Scientist: The starting design is an antibody Fv against the carrier domain of the highly reducing polyketide synthase xilA from Penicillium rubens.

Target: ETVTFVTDAIRTTVAGMLFIDPSVVKENHTVVDHGIDSLLAAEFRTWLNSSFGKNISMLKLMDARSSIGSIAQVIVEEA

Starting Fv: VH: QVQLVQSGSEVKKPGASVKVSCKASGYTFNYYAISWVRQAPGQGLEWMGWIAPRNGNKKYGNNLQGRVTVTTDTSTATAYMEVRSLTSDDTAVYYCARIRLFFFESHAAVWGQGTLVTVSS VL: DVVMTQSPLSLPVTLGQPASISCRSSQSLLDIHGNNSLNWFQQRPGQSPRRLIYKASNRDSGVPDRFSGSGSGTTFTLKISRVEAEDVGIYYCMQFLDLTITFGQGTKVEIK

In silico complex, binder last:
């Protein structure tokens, strides 16, 4: 799976969680920047594990440096 | 125990407005959207719009010509739907329903009991 | 707009026999994750709609296993393996792919 494919999957999922258009979800921004709180982040983590088999910690997901694109790179690199 | 309870039936004259309420209980209101769907007598289901209480985002169906407004009050966990400039074609049962998307659709779908709005001269 | 077309619109059935309802969309309902954003609802006389199937083939909680959904892309089927008297009503398919919702016209199932 490419970084582009994983990034787009994350963008679509975040958009669905927030009821926003995927086009406004920016890969160089964090999920928190888009409005994901800790409860939604826990659901997002579950989706990442179910979809890609990766356990990304809550600390990593909530980190101000963990952009959607960087999360996608971690998922692809650990494949 | 998840419930959506709607306001009672209404009789309106053409040209009036109607506002239907949908009170949610048994779940965290801000994590789901509320969709509004109507059904004219003997007809199928017609989507009117949804609103996400978390951020106020909303989307409307194309068939209502801008006459519909959806809102929420998060302090009372209540969604509202208003139709302006009523005609007899707006006579229908109006439903609210709780929705989520994609992976999260496994959560139980919940519908209100419906609100009959009758528009007659 | 995504158009949802059901057939048949009227389906008289014999108790204990199978029933099959078709739904066709004007565009693919596959999302980027490979899931079909297609739902099936049942509306019994005088009641609110009830979801039976989500993501084309997943049975909702409390739905009897005689109901099954199948299909992908643009063509979907709801099957009832053995129709019971309580299955009388109108069945709708619904899509929710791109933040908009469209229902099929409905299929009225009745006992002949």
């Amino acid at each position: 799976e490419t970084v582009t494919f994983v990034t787009d999957a994350i963008r679509t999922t975040v958009a669905g969680m927030l009821f926003i258009d995927p086009s406004v979800v920016k890969e160089n921004h964090t999920v928190v920047d888009h409005g994901i709180d800790s409860l939604l982040a826990a659901e997002f983590r579950t989706w990442l594990n179910s979809s890609f088999g990766k356990n990304i910690s809550m600390l990593k997901l909530m980190d101000a440096r963990s952009s959607i694109g960087s999360i996608a790179q971690v998922i692809v690199e650990e494949a | 125990q998840v419930q959506l309870v709607q306001s009672g039936s209404e009789v309106k004259k053409p040209g009036a407005s109607v506002k239907v309420s949908c009170k949610a209980s048994g779940y965290t209101f801000n994590y789901y959207a509320i969709s509004w769907v109507r059904q004219a007598p003997g007809q199928g289901l017609e989507w009117m719009g949804w609103i996400a209480p978390r951020n106020g985002n909303k989307k409307y169906g194309n068939n209502l010509q801008g006459r519909v407004t959806v809102t929420t009050d998060t302090s009372t966990a209540t969604a509202y739907m208003e139709v302006r400039s009523l005609t007899s074609d707006d006579t229908a049962v109006y439903y609210c329903a709780r929705i989520r998307l994609f992976f999260f659709e496994s959560h139980a779908a919940v519908w209100g009991q419906g609100t009959l709005v009758t528009v007659s001269s | 707009d995504v158009v949802m077309t059901q057939s048949p619109l009227s389906l008289p059935v014999t108790l204990g026999q199978p029933a099959s309802i078709s739904c066709r969309s004007s565009q693919s309902l596959l999302d980027i994750h490979g899931n079909n954003s297609l739902n099936w609802f049942q509306q019994r006389p005088g009641q609110s709609p009830r979801r039976l199937i989500y993501k084309a083939s997943n049975r909702d909680s409390g739905v009897p296993d005689r109901f099954s959904g199948s299909g992908s892309g643009t063509t979907f089927t709801l099957k009832i393996s053995r129709v019971e008297a309580e299955d009388v009503g109108i069945y709708y398919c619904m899509q929710f792919l791109d933040l908009t919702i469209t229902f099929g016209q409905g299929t009225k199932v009745e006992i002949k």

How does it sit?

Colleague: Numbering each chain sequentially, heavy Ala33, Trp50, Ala52, Ile99 and Leu101 surround Phe19 on a target loop. Heavy Arg54 and Arg100 pair with target Asp37 and Glu43, while CDR-H3 phenylalanines and CDR-L1 lie against the target's helices. These structures and every verdict on binding are computed predictions, not measurements.

Scientist: What does heavy R100N do?

Colleague: It is predicted to bind worse, so the start remains the incumbent. Asparagine loses this CDR-H3 position's salt bridge to target Glu43, and the nearby phenylalanines reshuffle their contacts. The missing positive charge is the likely cost.

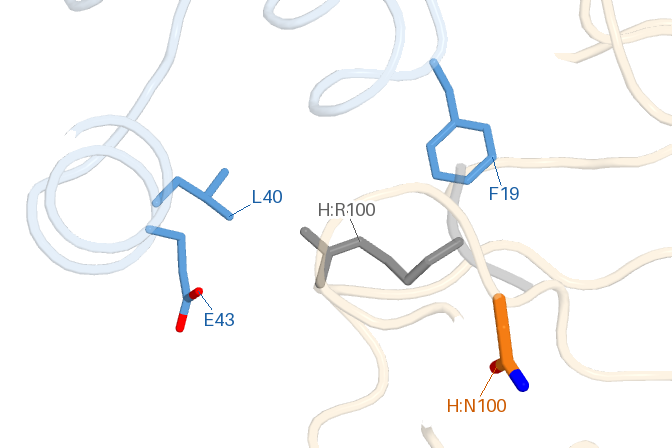
Heavy R100N, with the old side chain gray, the new one orange, and target Phe19, Leu40 and Glu43 blue. Here and below, any dashes link polar atoms that lie close in one sampled model; the discussion ignores those that don't recur across predictions.

Scientist: And heavy K58T/L101F?

Colleague: This mutant is predicted to bind better and becomes the incumbent. In CDR-H3, leucine touches target Gly16 and Phe19, whereas phenylalanine keeps only Phe19, perhaps gaining from ring-to-ring contact. Heavy position 58 has no lasting contact either way, but neither substitution can be credited alone.

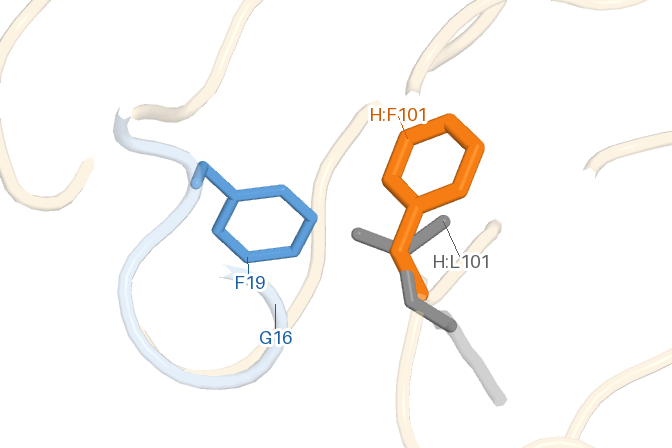
Heavy L101F beside target Gly16 and Phe19.

Scientist: How about adding heavy N57L/F103T/F104N?

Colleague: The prediction is far worse binding. Heavy Leu57 trades a hydrogen bond to the target's Phe19 backbone for nonpolar contact. The CDR-H3 rings that cover target Trp47, Ser50 and Glu43 give way to small polar groups that only graze that helix, probably burying less surface.

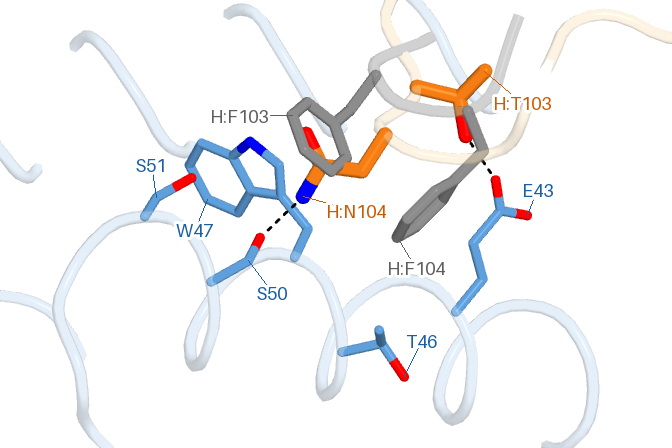
Heavy F103T/F104N with target Glu43, Thr46, Trp47 and Ser50.

Scientist: What about heavy N57E/I99T/F104Y?

Colleague: It too is predicted to bind far worse. Heavy Glu57 loses the backbone hydrogen bond to target Phe19, and heavy Tyr104 loses the contact with target Glu43. Heavy position 99 skims Phe19 before and after. Either loss could matter, but their effects cannot be separated.

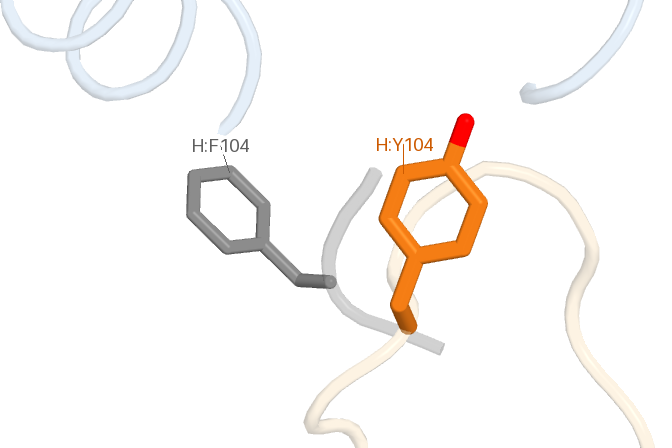
Heavy F104Y, with the old binder laid onto the new pose.

Scientist: What happens with light I32G?

Colleague: Predicted binding is about the same, and the incumbent stays. The CDR-L1 isoleucine rests against target Asp8 and Ala9, while glycine merely brushes Phe5. That contact apparently contributes little.

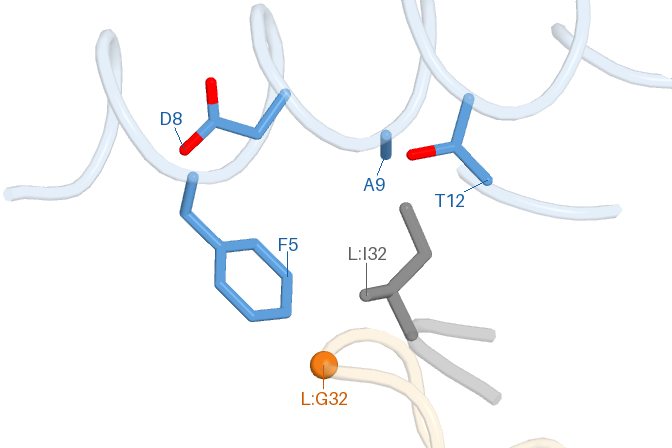
Light I32G near target Phe5, Asp8, Ala9 and Thr12.

Scientist: And heavy Y31F/R54Y?

Colleague: The pair is predicted to bind worse. Without its hydroxyl, heavy position 31 still meets target Leu39 and Leu40 but cannot hydrogen-bond to Asp37. Heavy Tyr54 makes broader contact and bonds to the backbone of target Gly35 and Asp37, but the salt bridge disappears. The added contacts seem not to repay what the carboxylate loses.

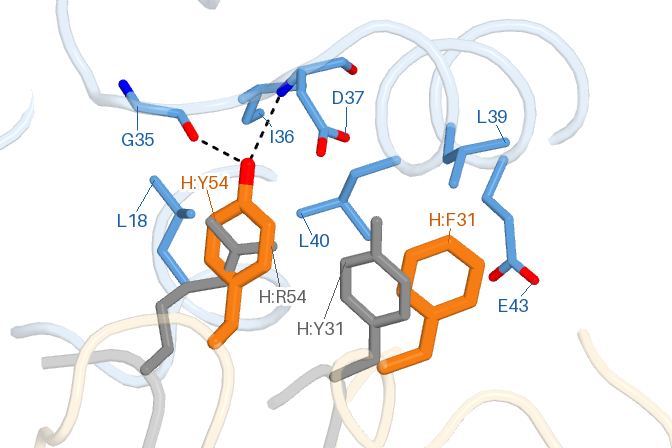
Heavy Y31F/R54Y with target Leu18, Gly35, Asp37, Leu39 and Leu40.

Scientist: How does heavy W50I fare?

Colleague: Far worse, in predicted binding. The CDR-H2 tryptophan lies against target Phe19, which isoleucine scarcely reaches, and heavy Phe101 loses its hold on that ring too. The broad indole probably forms a wall of the pocket.

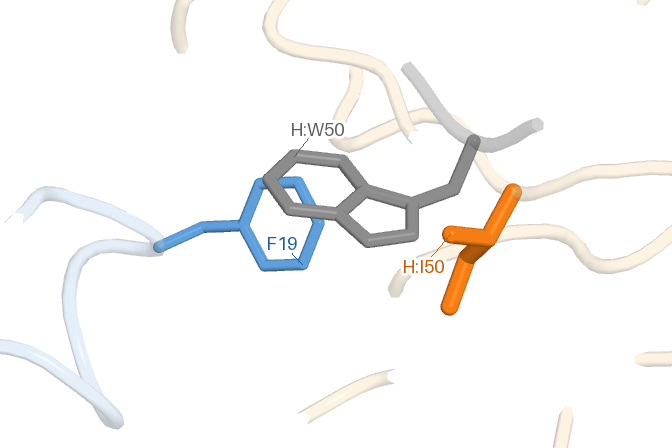
Heavy W50I beside target Phe19.

Scientist: And heavy N55I?

Colleague: This one is predicted to bind worse. The CDR-H2 asparagine hydrogen-bonds to the backbone of target Leu18. Isoleucine's side chain cannot, and its faint contact with target Leu18 and Ile20 seems a poor replacement.

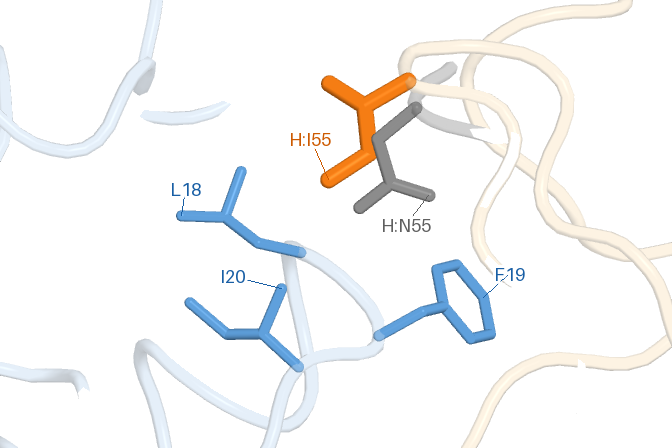
Heavy N55I near target Leu18, Phe19 and Ile20.

Scientist: What does heavy A52V give?

Colleague: Binding is predicted to be far worse. Both side chains touch target Phe19 from CDR-H2, and heavy Ile99 and light Leu99 even gain contact with it, so the contacts don't explain the drop. Branched valine may crowd the pocket.

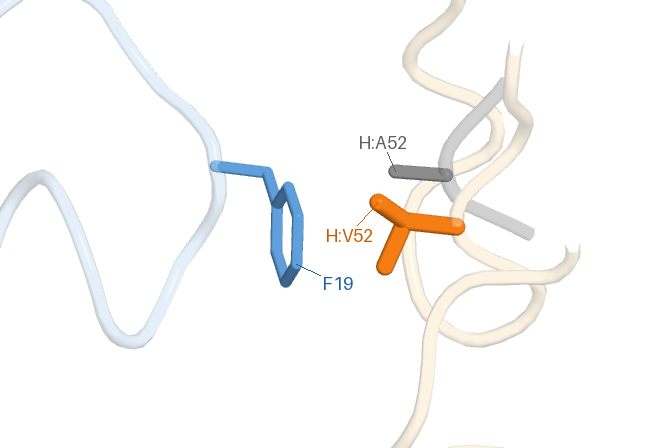
Heavy A52V beside target Phe19.

Scientist: What about heavy Y32V?

Colleague: That mutant is predicted to bind far worse. The CDR-H1 tyrosine only brushes target Phe19, and valine makes no lasting contact. However, the salt bridge from heavy Arg100 to target Glu43 also disappears, suggesting that the tyrosine helps position CDR-H3.

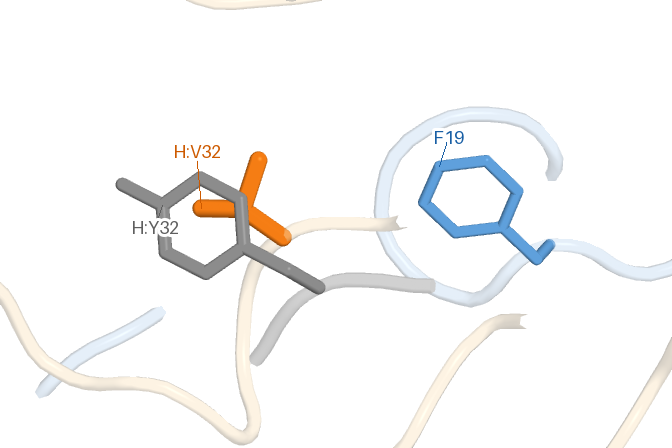
Heavy Y32V with target Phe19.

Scientist: And light L99Y?

Colleague: It is predicted to bind better and takes over as incumbent. The CDR-L3 leucine hardly reaches target Ile20, whereas tyrosine hydrogen-bonds to the target backbone at Ala15, Gly16 and Ile20. Its reach and hydroxyl probably explain the gain, which comes even though heavy Arg54 loses its salt bridge.

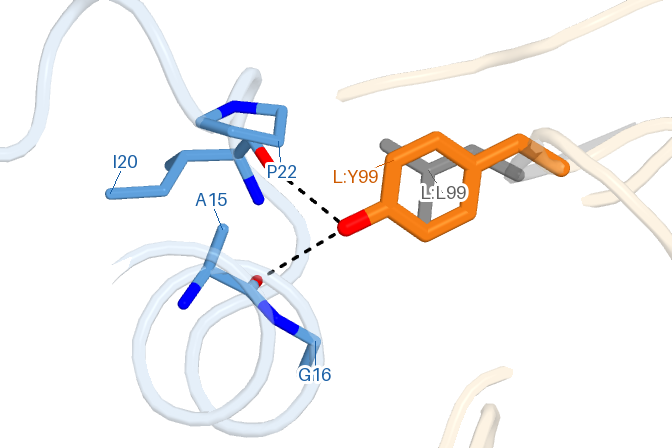
Light L99Y with target Ala15, Gly16, Ile20 and Pro22.

Scientist: What follows from heavy R54L/I99F/R100K?

Colleague: Far worse predicted binding. Heavy Leu54 still touches target Leu18 but lacks arginine's hydrogen bond to the Gly35 backbone, and heavy Phe99 loses isoleucine's faint contact with target Phe19. Heavy Lys100 preserves the salt bridge to target Glu43, so keeping that charge is not enough to rescue this combination.

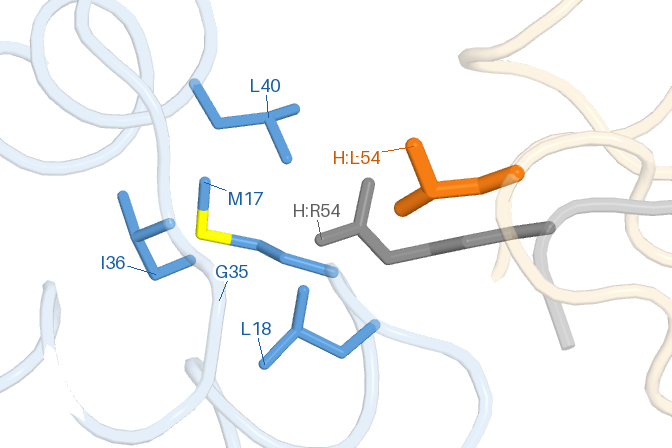
Heavy R54L near target Leu18, Gly35 and Leu40.

Scientist: How about heavy N30T with light N36D/Y99L?

Colleague: Together they are predicted to bind worse. Heavy position 30 and light position 36 have no lasting target contact before or after. Restoring light Leu99 removes tyrosine's backbone hydrogen bonds, the likeliest cause given L99Y alone, although heavy Arg54 regains its salt bridge.

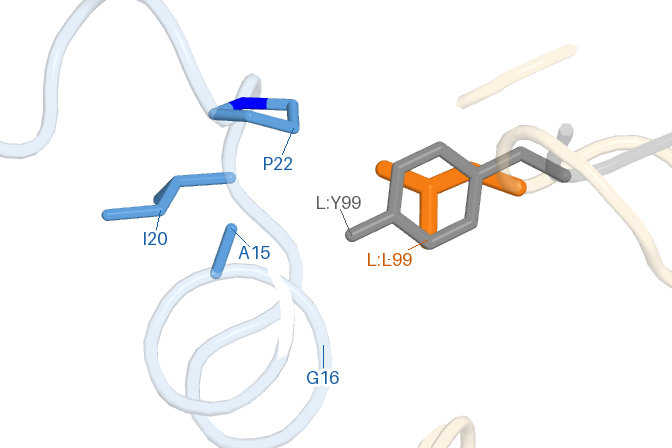
Light Y99L with target Ala15, Gly16, Ile20 and Pro22.

Scientist: And heavy E105P?

Colleague: Here the prediction is worse binding. Neither residue holds a target contact, but light Tyr99 loses its hydrogen bond to target Ala15. Proline may constrain the CDR-H3 backbone and disturb its neighbours.

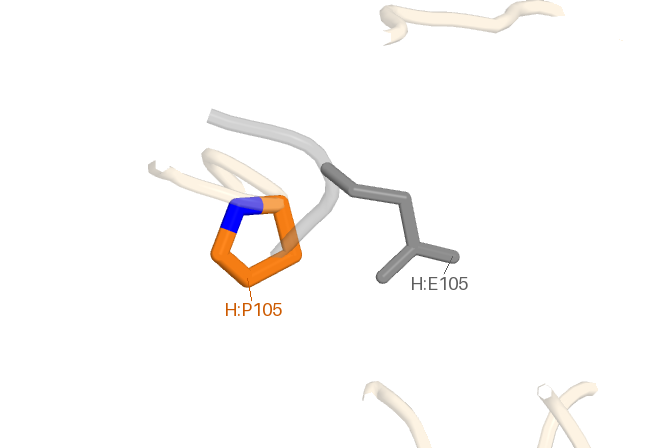
Heavy E105P, with no target residue close enough to draw.

Scientist: What about heavy F101K/H107Q with light H33N?

Colleague: This mutant is predicted to bind better and replaces the incumbent. Heavy Lys101 keeps target Phe19 and adds Gly16, plausibly through its long aliphatic stem, while heavy Gln107 newly grazes target Glu43. Light Asn33 retains histidine's hydrogen bond to target Thr13 and contact with Trp47, but gives up Ala9. Elsewhere, heavy Arg54 recovers its salt bridge, heavy Ile99 closes on target Phe19, and heavy Phe104 reaches target Trp47. The gain may reflect a better overall fit, and no single substitution can claim it.

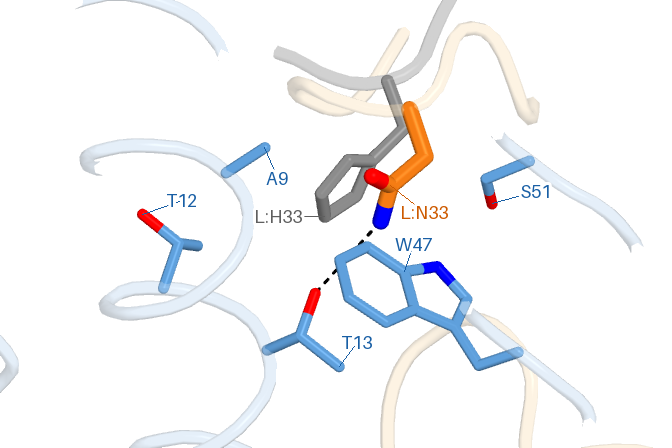
Light H33N with target Ala9, Thr13 and Trp47.

Scientist: Which design is best overall?

Colleague: That incumbent, which is predicted to bind far better than the start, with a confidently modelled interface. It carries heavy K58T/L101K/H107Q and light H33N/L99Y.

Final Fv: VH: QVQLVQSGSEVKKPGASVKVSCKASGYTFNYYAISWVRQAPGQGLEWMGWIAPRNGNTKYGNNLQGRVTVTTDTSTATAYMEVRSLTSDDTAVYYCARIRKFFFESQAAVWGQGTLVTVSS VL: DVVMTQSPLSLPVTLGQPASISCRSSQSLLDINGNNSLNWFQQRPGQSPRRLIYKASNRDSGVPDRFSGSGSGTTFTLKISRVEAEDVGIYYCMQFLDYTITFGQGTKVEIK

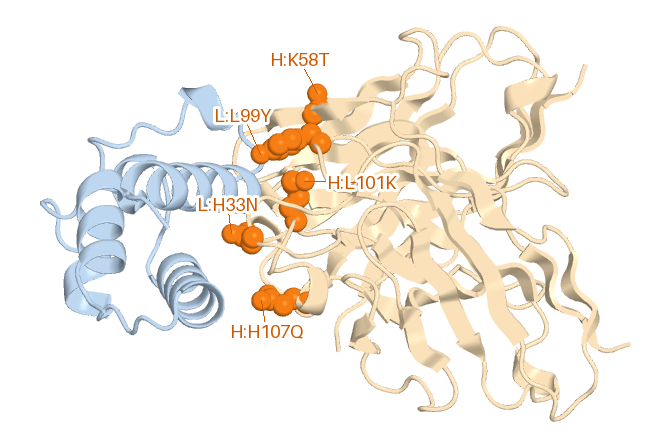
The final complex, with the target pale blue, the binder pale orange and side chains that differ from the start as orange spheres.

Scientist: So what does this target want from a binder?

Colleague: The predictions favor a fitted pocket for target Phe19, with a broad aromatic at heavy 50 and a small side chain at heavy 52. Heavy 101 is more flexible, meeting the ring as leucine, phenylalanine or lysine. The surrounding target backbone suits hydrogen-bonding partners: light Tyr99, heavy Asn55 and probably heavy Asn57.

They also favor a positive charge at heavy 100 facing target Glu43. On evidence from combined substitutions only, they favor heavy Tyr31 and Arg54 near target Asp37, and phenylalanines at heavy 103 and 104 against the helix bearing target Trp47.

Avoid shrinking the pocket wall, enlarging heavy Ala52, or replacing hydrogen-bonding side chains with nonpolar ones. Keep heavy Tyr32 and avoid proline at heavy 105, since residues with little direct contact can still matter to predicted binding.